Q: The target is the outer membrane lipoprotein carrier protein LolA from a candidate division WOR-3 bacterium.

Target sequence: MIFILLLLNQIDSTLLANLKEKPFKTEFVEVVQYKEMKTQDTFRGNLTRKGSNIKMEVVYPSKETYLIRNDTLFVISQGKVTSYPLEEDALKLLNFQFLSDTINYELKVSEDTLYLKSKKESLFLMAKLVIQKGIPEILSIEDEEKILKFSFKKWKFYE

Starting binder: MRKKLTEKQKEKIRELAKKMGISKEQAEGLIDAIETDSGSIFKWAAKFYAKILYKAVKEDEEEEQ

Modelled complex:
């Protein structure tokens, strides 16, 4: 407990604040590893945040846009729009708000990695955020069926 | 991976979603999420409600059997 708090204090607090609060743009590659199969799905695109709006623009394997406004996810694909409600934990994970919620989440730091587990029933078994050279490099999310791994490049934070 | 829903099951999902305060538009999205096995993190994040609704429909069917 105390060691984890000291490690959190050693992480660049400016980066954590930027990740939680500032508009940003980054490029990503997402690899989805299915635990039951030896195959993977790969997606590439851009992740953008402006205010409370998050947009993921997938360009490979096909063009899809994912837009979060408030607690609703909109998926735009081939001229069709579908909406989904988002549960609070999912919203906090996708908006990096879990970084400031020690009531609902257990955070552990080991080397350059933040490990996250929910204290209650959750979409995921564990999440990991790897920070290298002051930037987020990898976000990995695991549930019972699969592991979703994002690799990020070309971060830009805006005022 | 995919779960095909009958029209009766879809209608029951719509009824349960209404009781949960989920809009009709969002209920259609949850039905789609149940039937689609998308790996995208954003569709994955929407599956929480889909899992609850699917489980409730299956439990109701077991009681009818």
């Amino acid at each position: 407990m105390i060691f984890i708090l000291l490690l959190l204090n050693q992480i660049d607090s400016t980066l954590l604040a930027n990740l939680k609060e500032k508009p940003f743009k980054t490029e990503f590659v997402e690899v989805v590893q299915y635990k039951e199969m030896k195959t993977q799905d790969t997606f590439r695109g851009n992740l953008t945040r402006k205010g409370s709006n998050i947009k993921m623009e997938v360009v490979y394997p096909s063009k899809e846009t994912y837009l979060i406004r408030n607690d609703t996810l909109f998926v735009i694909s081939q001229g069709k729009v579908t909406s989904y409600p988002l549960e609070e934990d999912a919203l906090k994970l996708l908006n990096f708000q879990f970084l400031s919620d020690t009531i609902n989440y257990e955070l552990k730091v080991s080397e350059d990695t933040l490990y996250l587990k929910s204290k209650k029933e959750s979409l995921f078994l564990m999440a990991k955020l790897v920070i290298q050279k002051g930037i987020p490099e990898i976000l990995s999310i695991e549930d019972e069926e699969k592991i979703l791994k994002f690799s990020f490049k070309k971060w830009k934070f805006y005022e | 991976m995919r779960k095909k829903l009958t029209e009766k099951q879809k209608e029951k999902i719509r009824e349960l979603a209404k009781k949960m305060g989920i809009s009709k538009e969002q209920a259609e999205g949850l039905i789609d999420a149940i039937e689609t096995d998308s790996g995208s993190i954003f569709k994955w994040a929407a599956k929480f409600y889909a899992k609850i609704l699917y489980k409730a429909v299956k439990e109701d069917e077991e009681e009818e059997q």

A: All structures and effects on binding here are a model's predictions, presumably reasonable guesses but not measurements.

Q: Classify G29Y/L30F/Y49A, in the binder's second and third helices, as affinity-enhancing, affinity-reducing or neutral.

A: Affinity-reducing, by prediction. It adds two aromatic rings and removes another, but neither the starting binder nor the variant docks reliably, so contacts cannot explain the drop. The start remains the parent sequence.

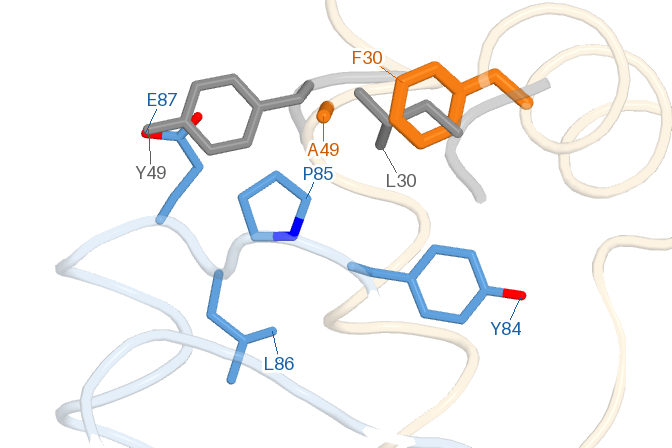
Y49A and L30F near target Tyr84, Pro85, Leu86 and Glu87, with old side chains gray, new ones orange and target residues blue. Only one of the repeated predictions is pictured each time, with dashes for its possible hydrogen bonds; a bond that most other predictions lack is treated as absent in the text.

Q: Does I34L/S40H/F48Y do anything to binding?

A: Yes, it is predicted to strengthen it, and this becomes the parent sequence. A defined interface appears. The binder's loop residue His40 hydrogen-bonds to target Glu30 and rests against target Phe43, Met56 and Tyr66, a mixed site suited to a polar ring. In the binder's third helix, Tyr48 meets target Glu87 and Leu123, while second-helix Leu34 makes no lasting contact. No single mutation can be credited.

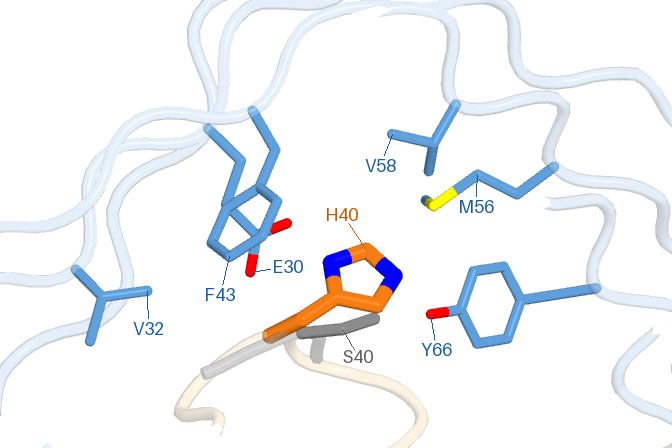
S40H among target Glu30, Phe43, Met56 and Tyr66.

Q: How would binding shift with H40Y/A46Q/K51A?

A: It would likely weaken, so the parent sequence stays. The variant has no dependable placement. Tyrosine may be too long for the site of binder His40, or glutamine too large where third-helix Ala46 lies against target Tyr84. Binder Lys51 has no steady partner to lose.

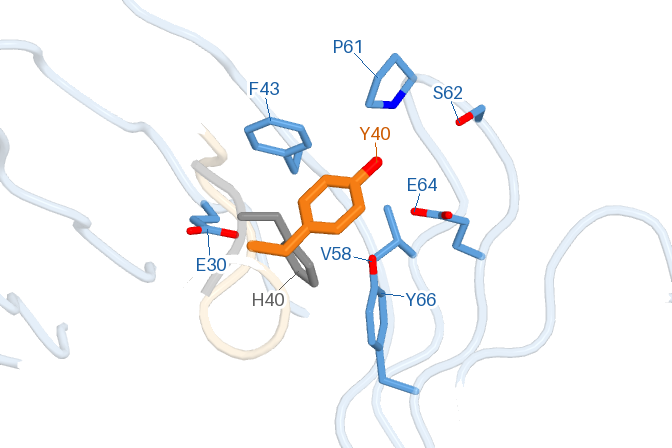
H40Y near target Glu30, Phe43 and Tyr66.

Q: So if I introduce L30W, does binding go down?

A: Yes, it is predicted to drop, and the mutation is discarded. Leu30, in the binder's second helix, leans on target Pro85. With tryptophan the docking becomes uncertain, which suggests too little room for a large ring.

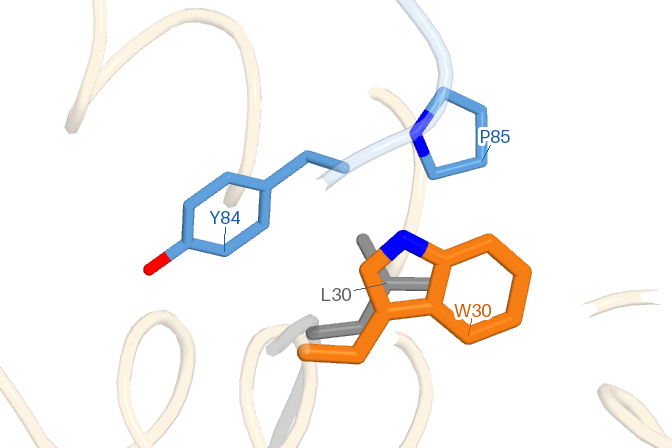
L30W beside target Tyr84 and Pro85.

Q: Is A45L expected to be affinity-enhancing or affinity-reducing?

A: Expected to be neither, so the parent sequence stands. Ala45, in the binder's third helix, only grazes target Ala90, Leu94 and Leu123, whereas leucine settles against them. Binder Ile22 also reaches target Pro85. However, binder His40 loses its snug fit with target Glu30 and Met56, and binder Ile41 leaves target Leu94, perhaps cancelling the gain.

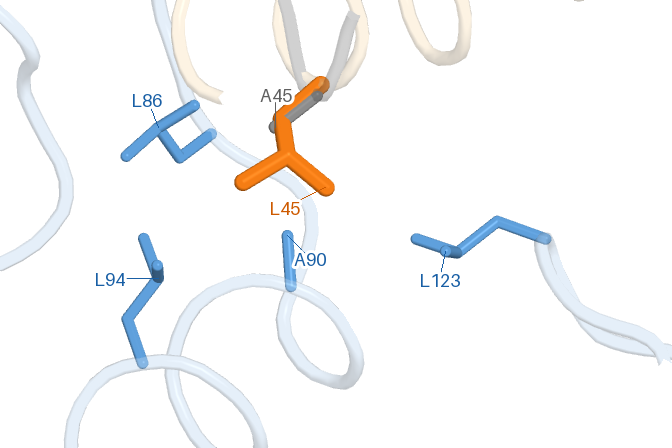
A45L facing target Ala90, Leu94 and Leu123.

Q: How would you classify I41G?

A: Neutral in the prediction, and not kept. Ile41, early in the binder's third helix, touches target Leu94, Ile141, Leu148 and Phe150. Glycine gives up those contacts but keeps the backbone hydrogen bond to target Glu30. Among other shifts, binder Phe42 reaches target Leu47 and Ile54, and binder His40 hydrogen-bonds to target Tyr66, which may compensate.

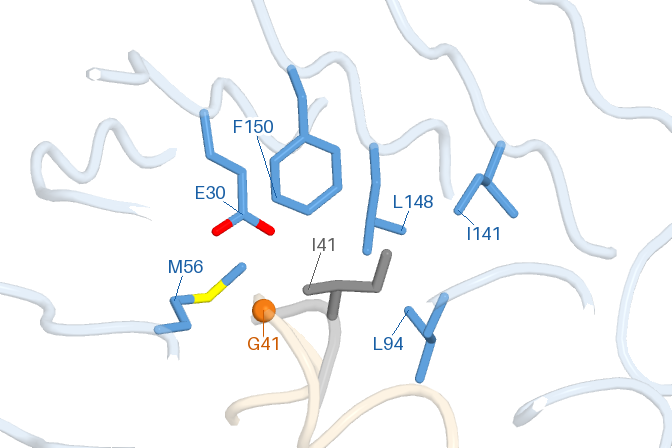
I41G near target Glu30, Leu94, Ile141, Leu148 and Phe150.

Q: Does E25A/L30K/K43F affect binding at all?

A: Yes, it weakens predicted binding, and the parent sequence is unchanged. The binder no longer docks convincingly. Its second-helix Glu25 only brushes target Ser83, so likelier causes are the charge replacing Leu30 against target Pro85, or the rigid ring replacing third-helix Lys43 against target Tyr66.

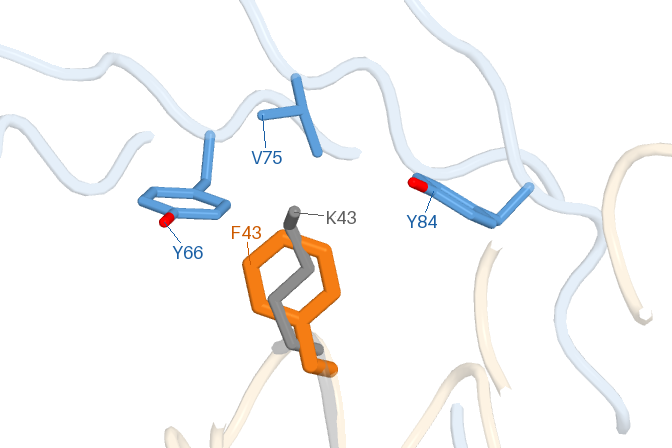
K43F near target Tyr66, Val75 and Tyr84.

Q: What would happen to binding if the binder took on Y48K?

A: It would likely weaken sharply, so tyrosine stays. Binder Tyr48 lies against target Glu87 and Leu123. Lysine might seem a good partner for that glutamate, but the model cannot place the variant with confidence. The broad ring probably matters more here than an opposite charge.

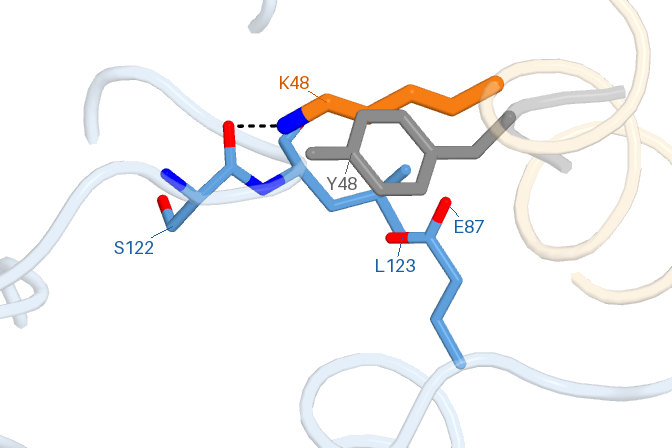
Y48K beside target Glu87, Ser122 and Leu123.

Q: If I introduce G39V/Y48K/K51H, does binding go down?

A: Yes, the prediction is a drop, and none is kept. The docking is again unresolved. In the parent sequence, the binder's loop residue Gly39 makes a backbone hydrogen bond to target Tyr34, and binder Lys51 has no stable contact. Y48K is harmful alone and could account for this result.

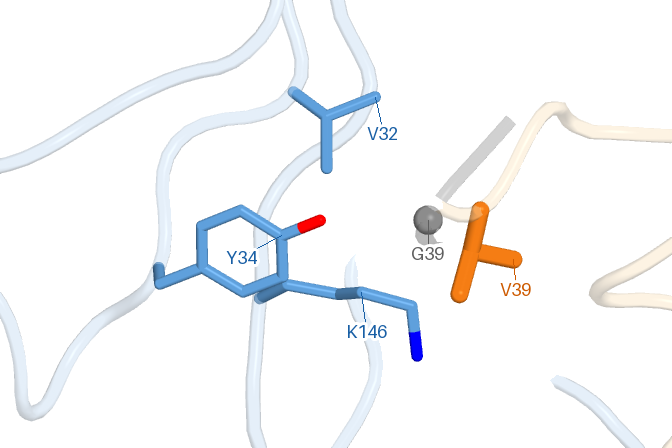
G39V near target Val32, Tyr34 and Lys146.

Q: Should I expect Q26N/I41M/A45K to enhance or reduce affinity?

A: Expect a large reduction, with no reliable pose, so the parent sequence holds. Asparagine shortens the binder's second-helix Gln26, which lies along target Ser83, Tyr84 and Pro85. Methionine changes the shape of binder position 41 in its hydrophobic pocket, and binder Lys45 brings charge to a nonpolar patch. Any of these could contribute.

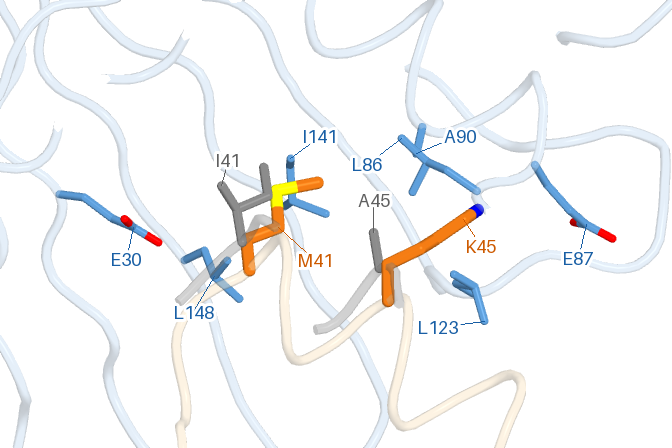
I41M and A45K near target Glu30, Ala90, Leu123, Ile141 and Leu148.

Q: Classify Q26V/D32I/A46F for me.

A: Strongly affinity-reducing, as modelled, and set aside. Binder Gln26, Asp32 and Ala46 all contact target Tyr84, with second-helix Asp32 hydrogen-bonding to it. Isoleucine's side chain cannot make that bond, and phenylalanine may crowd the alanine's space. The variant's position is too uncertain to say which matters.

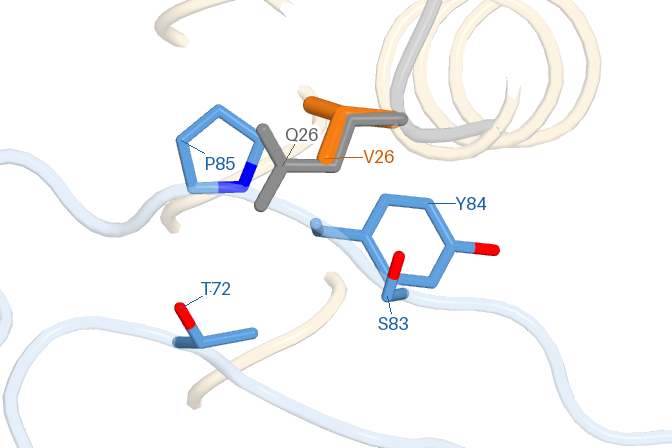
Q26V, laid onto the parent sequence's pose, near target Thr72, Ser83, Tyr84 and Pro85.

Q: Does A45K do anything on its own?

A: Yes, it is predicted to weaken binding and leaves the docking unsettled, so it is dropped. Binder Ala45 faces target Leu86, Ala90, Leu94 and Leu123. Since leucine is tolerated here, the trouble is probably burying a charge more than adding bulk.

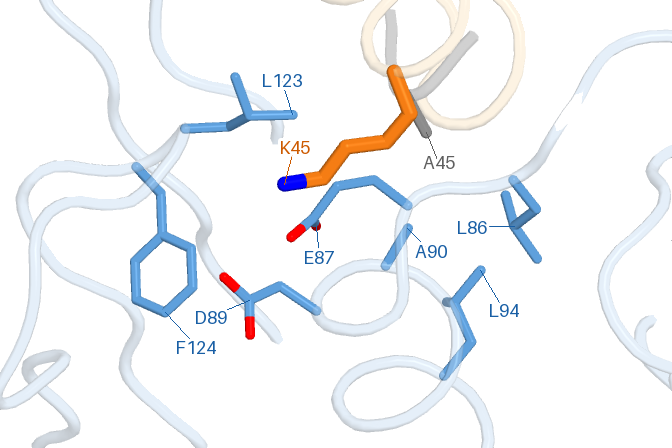
A45K near target Leu86, Ala90, Leu94 and Leu123.

Q: How would binding shift with G29L/G39V/F42Y?

A: It would probably not shift, and the parent sequence stays. The binder's second-helix Leu29 makes firmer contact with target Tyr84 than glycine does. Binder Val39 trades a backbone hydrogen bond for contact with target Tyr34, Asp41 and Phe43. Third-helix Tyr42 keeps the phenylalanine's partners, target Met56, Tyr66, Ile68, Leu73 and Leu94. Binder Lys55 gains a salt bridge to target Glu121, but binder Asp32 loses its bond to target Tyr84, so gains and losses seem to balance.

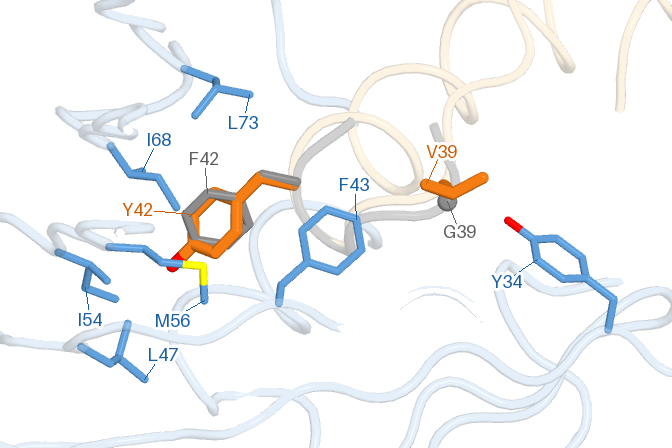
F42Y and G39V near target Tyr34, Phe43, Met56, Ile68 and Leu73.

Q: So if I introduce K43R, does binding go down?

A: No, predicted binding goes up greatly, and this is the new parent sequence. Binder Lys43 merely rests on target Tyr66. Arginine keeps that contact, hydrogen-bonds to the same tyrosine and forms a salt bridge with target Glu64. The charge is unchanged, so the gain likely comes from its longer reach and its flat tip, rich in hydrogen-bond donors.

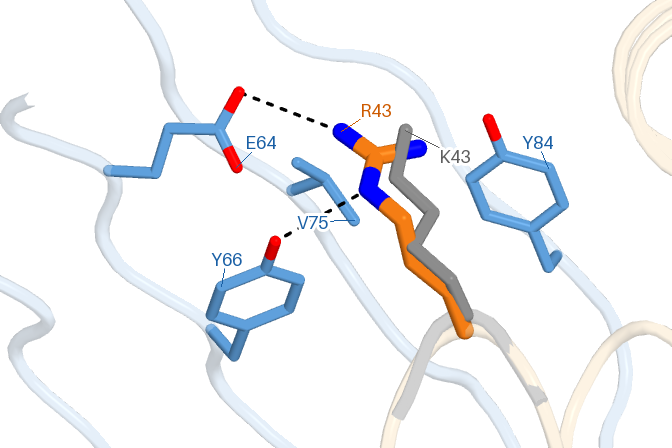
K43R with target Glu64, Tyr66, Val75 and Tyr84.

Q: Is I22Y/L30V expected to enhance or reduce affinity?

A: Expected to enhance it, and both carry forward. The binder's loop residue Ile22 scarcely reaches target Pro85, but tyrosine sits against it, as aromatic rings often do with proline. The smaller binder Val30 still touches that proline too. Binder Tyr48 adds target Ser122, though binder Trp44 loses a hydrogen bond to target Asp143. The two mutations' effects cannot be separated.

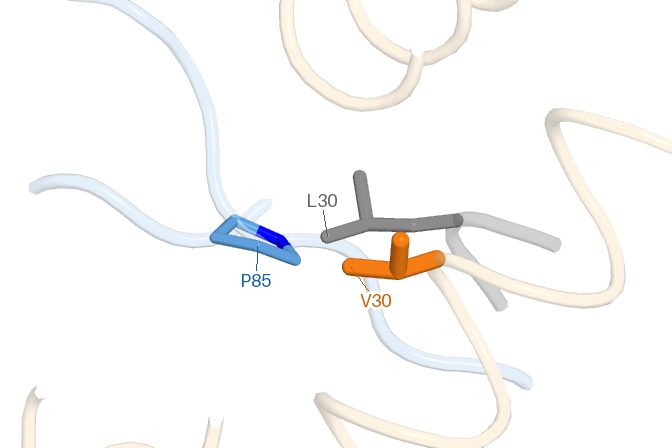
L30V beside target Pro85.

Q: How do you classify E25L/G39D/A46N?

A: Strongly affinity-reducing in the model, with no trustworthy docking, so the parent sequence stands. Binder Glu25 has little contact to lose. Aspartate at binder position 39 would lie near target Glu30 and Asp41 and may be repelled, whereas uncharged valine is tolerated in one combination. Asparagine may also crowd target Tyr84 where binder Ala46 fits.

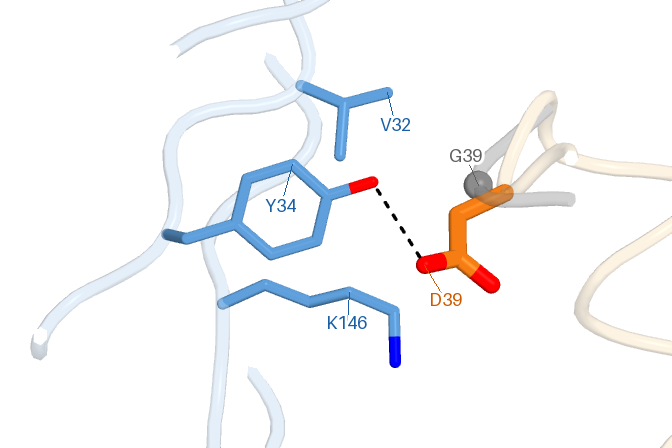
G39D near target Val32, Tyr34 and Lys146.

Q: Does E25I/R43A/I52A change binding at all?

A: Yes, it is predicted to weaken it severely, and none is kept. The binder loses its defined position. Its Glu25 and third-helix Ile52 hardly engage the target, so the main suspect is losing Arg43's bonds to target Glu64 and Tyr66, though that change is not isolated.

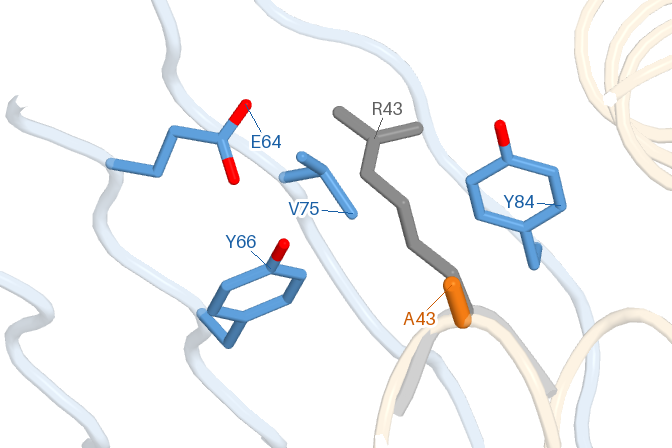
R43A near target Glu64, Tyr66, Val75 and Tyr84.

Q: How would binding shift if the binder took on Y22R/I41V/A45V?

A: It would probably strengthen, making this the parent sequence. Binder Arg22 keeps contact with target Pro85 and adds a salt bridge to target Asp71. Binder Val41 retains the isoleucine's contacts and adds target Leu93, while binder Val45 meets target Ala90 and Leu94 more closely than alanine does. Binder Trp44 also gains target Leu93 and Phe124. The compact valines may let the helix seat better, but the credit belongs to the set.

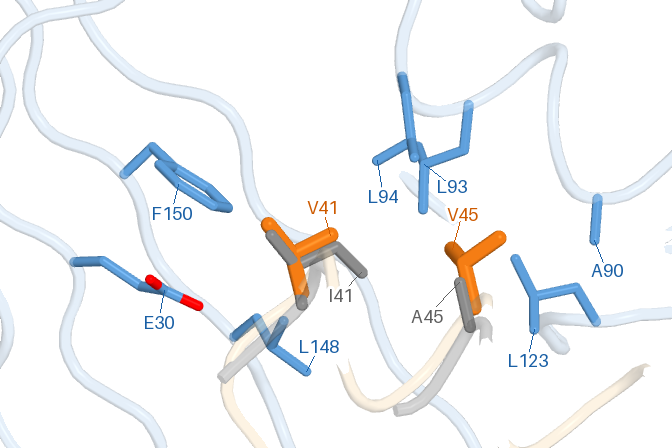
I41V and A45V among target Ala90, Leu93, Leu94, Leu148 and Phe150.

Q: If I introduce V41L, does binding go down?

A: Yes, it is predicted to drop, so valine stays. Binder Leu41 keeps the backbone bond to target Glu30 but loses target Leu93. Binder Trp44 parts from target Leu93 and Phe124, and binder Tyr48 from target Ala90, despite small gains elsewhere. Since even glycine is tolerated in an earlier parent sequence, filling this pocket seems less important than letting the neighbours settle.

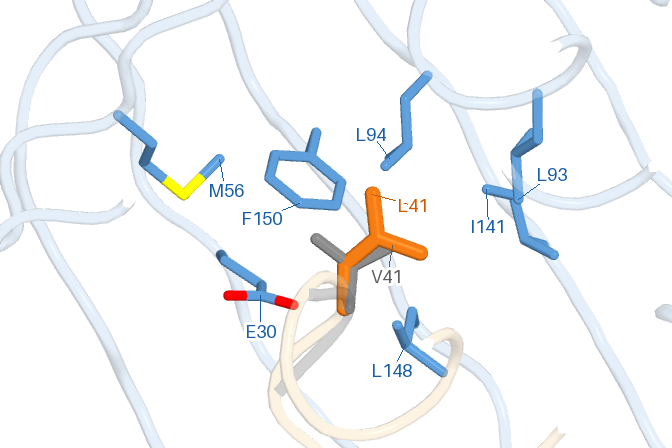
V41L among target Glu30, Leu93, Leu94, Leu148 and Phe150.

Q: Which design is best overall?

A: The one carrying I22R/L30V/I34L/S40H/I41V/K43R/A45V/F48Y. It docks confidently and is predicted to bind far better than the start.

Final binder: MRKKLTEKQKEKIRELAKKMGRSKEQAEGVIDALETDSGHVFRWVAKYYAKILYKAVKEDEEEEQ

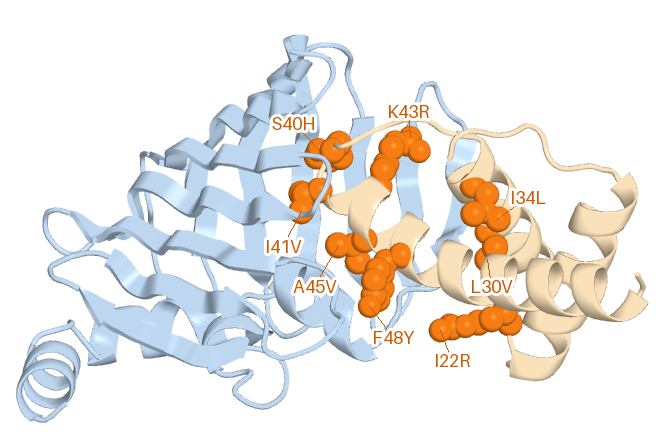
The final complex, with the target pale blue, the binder pale orange and side chains that differ from the start as orange spheres.

Q: What does this target want from a binder?

A: The predictions favor a third helix that presents aromatic and compact nonpolar side chains. Binder Phe42 sits among target Ile54, Met56, Tyr66, Ile68 and Leu73. Binder Trp44 spans target Leu93, Phe124 and Leu148 and hydrogen-bonds to target Asp143. Binder Tyr48 covers target Glu87 and Leu123, and binder Tyr49 lies along target Pro85 to Glu87. Valines at binder positions 41 and 45 fit around target Leu94.

The favored design also has well-placed polar partners. The best supported is binder Arg43, reaching target Glu64, Tyr66 and Tyr84. Binder His40 pairs with target Glu30, binder Asp32 with target Tyr84, and binder Arg22 with target Asp71. Binder Gln26, Val30 and Ala46 complete the fit around target Tyr84 and Pro85.

On the binder, the predictions argue against lysine at 45 or 48, tryptophan at 30 and leucine at 41. Less certainly, because these changes appear only in combinations, they disfavor aspartate at 39, anything larger than alanine at 46, and phenylalanine or alanine at 43.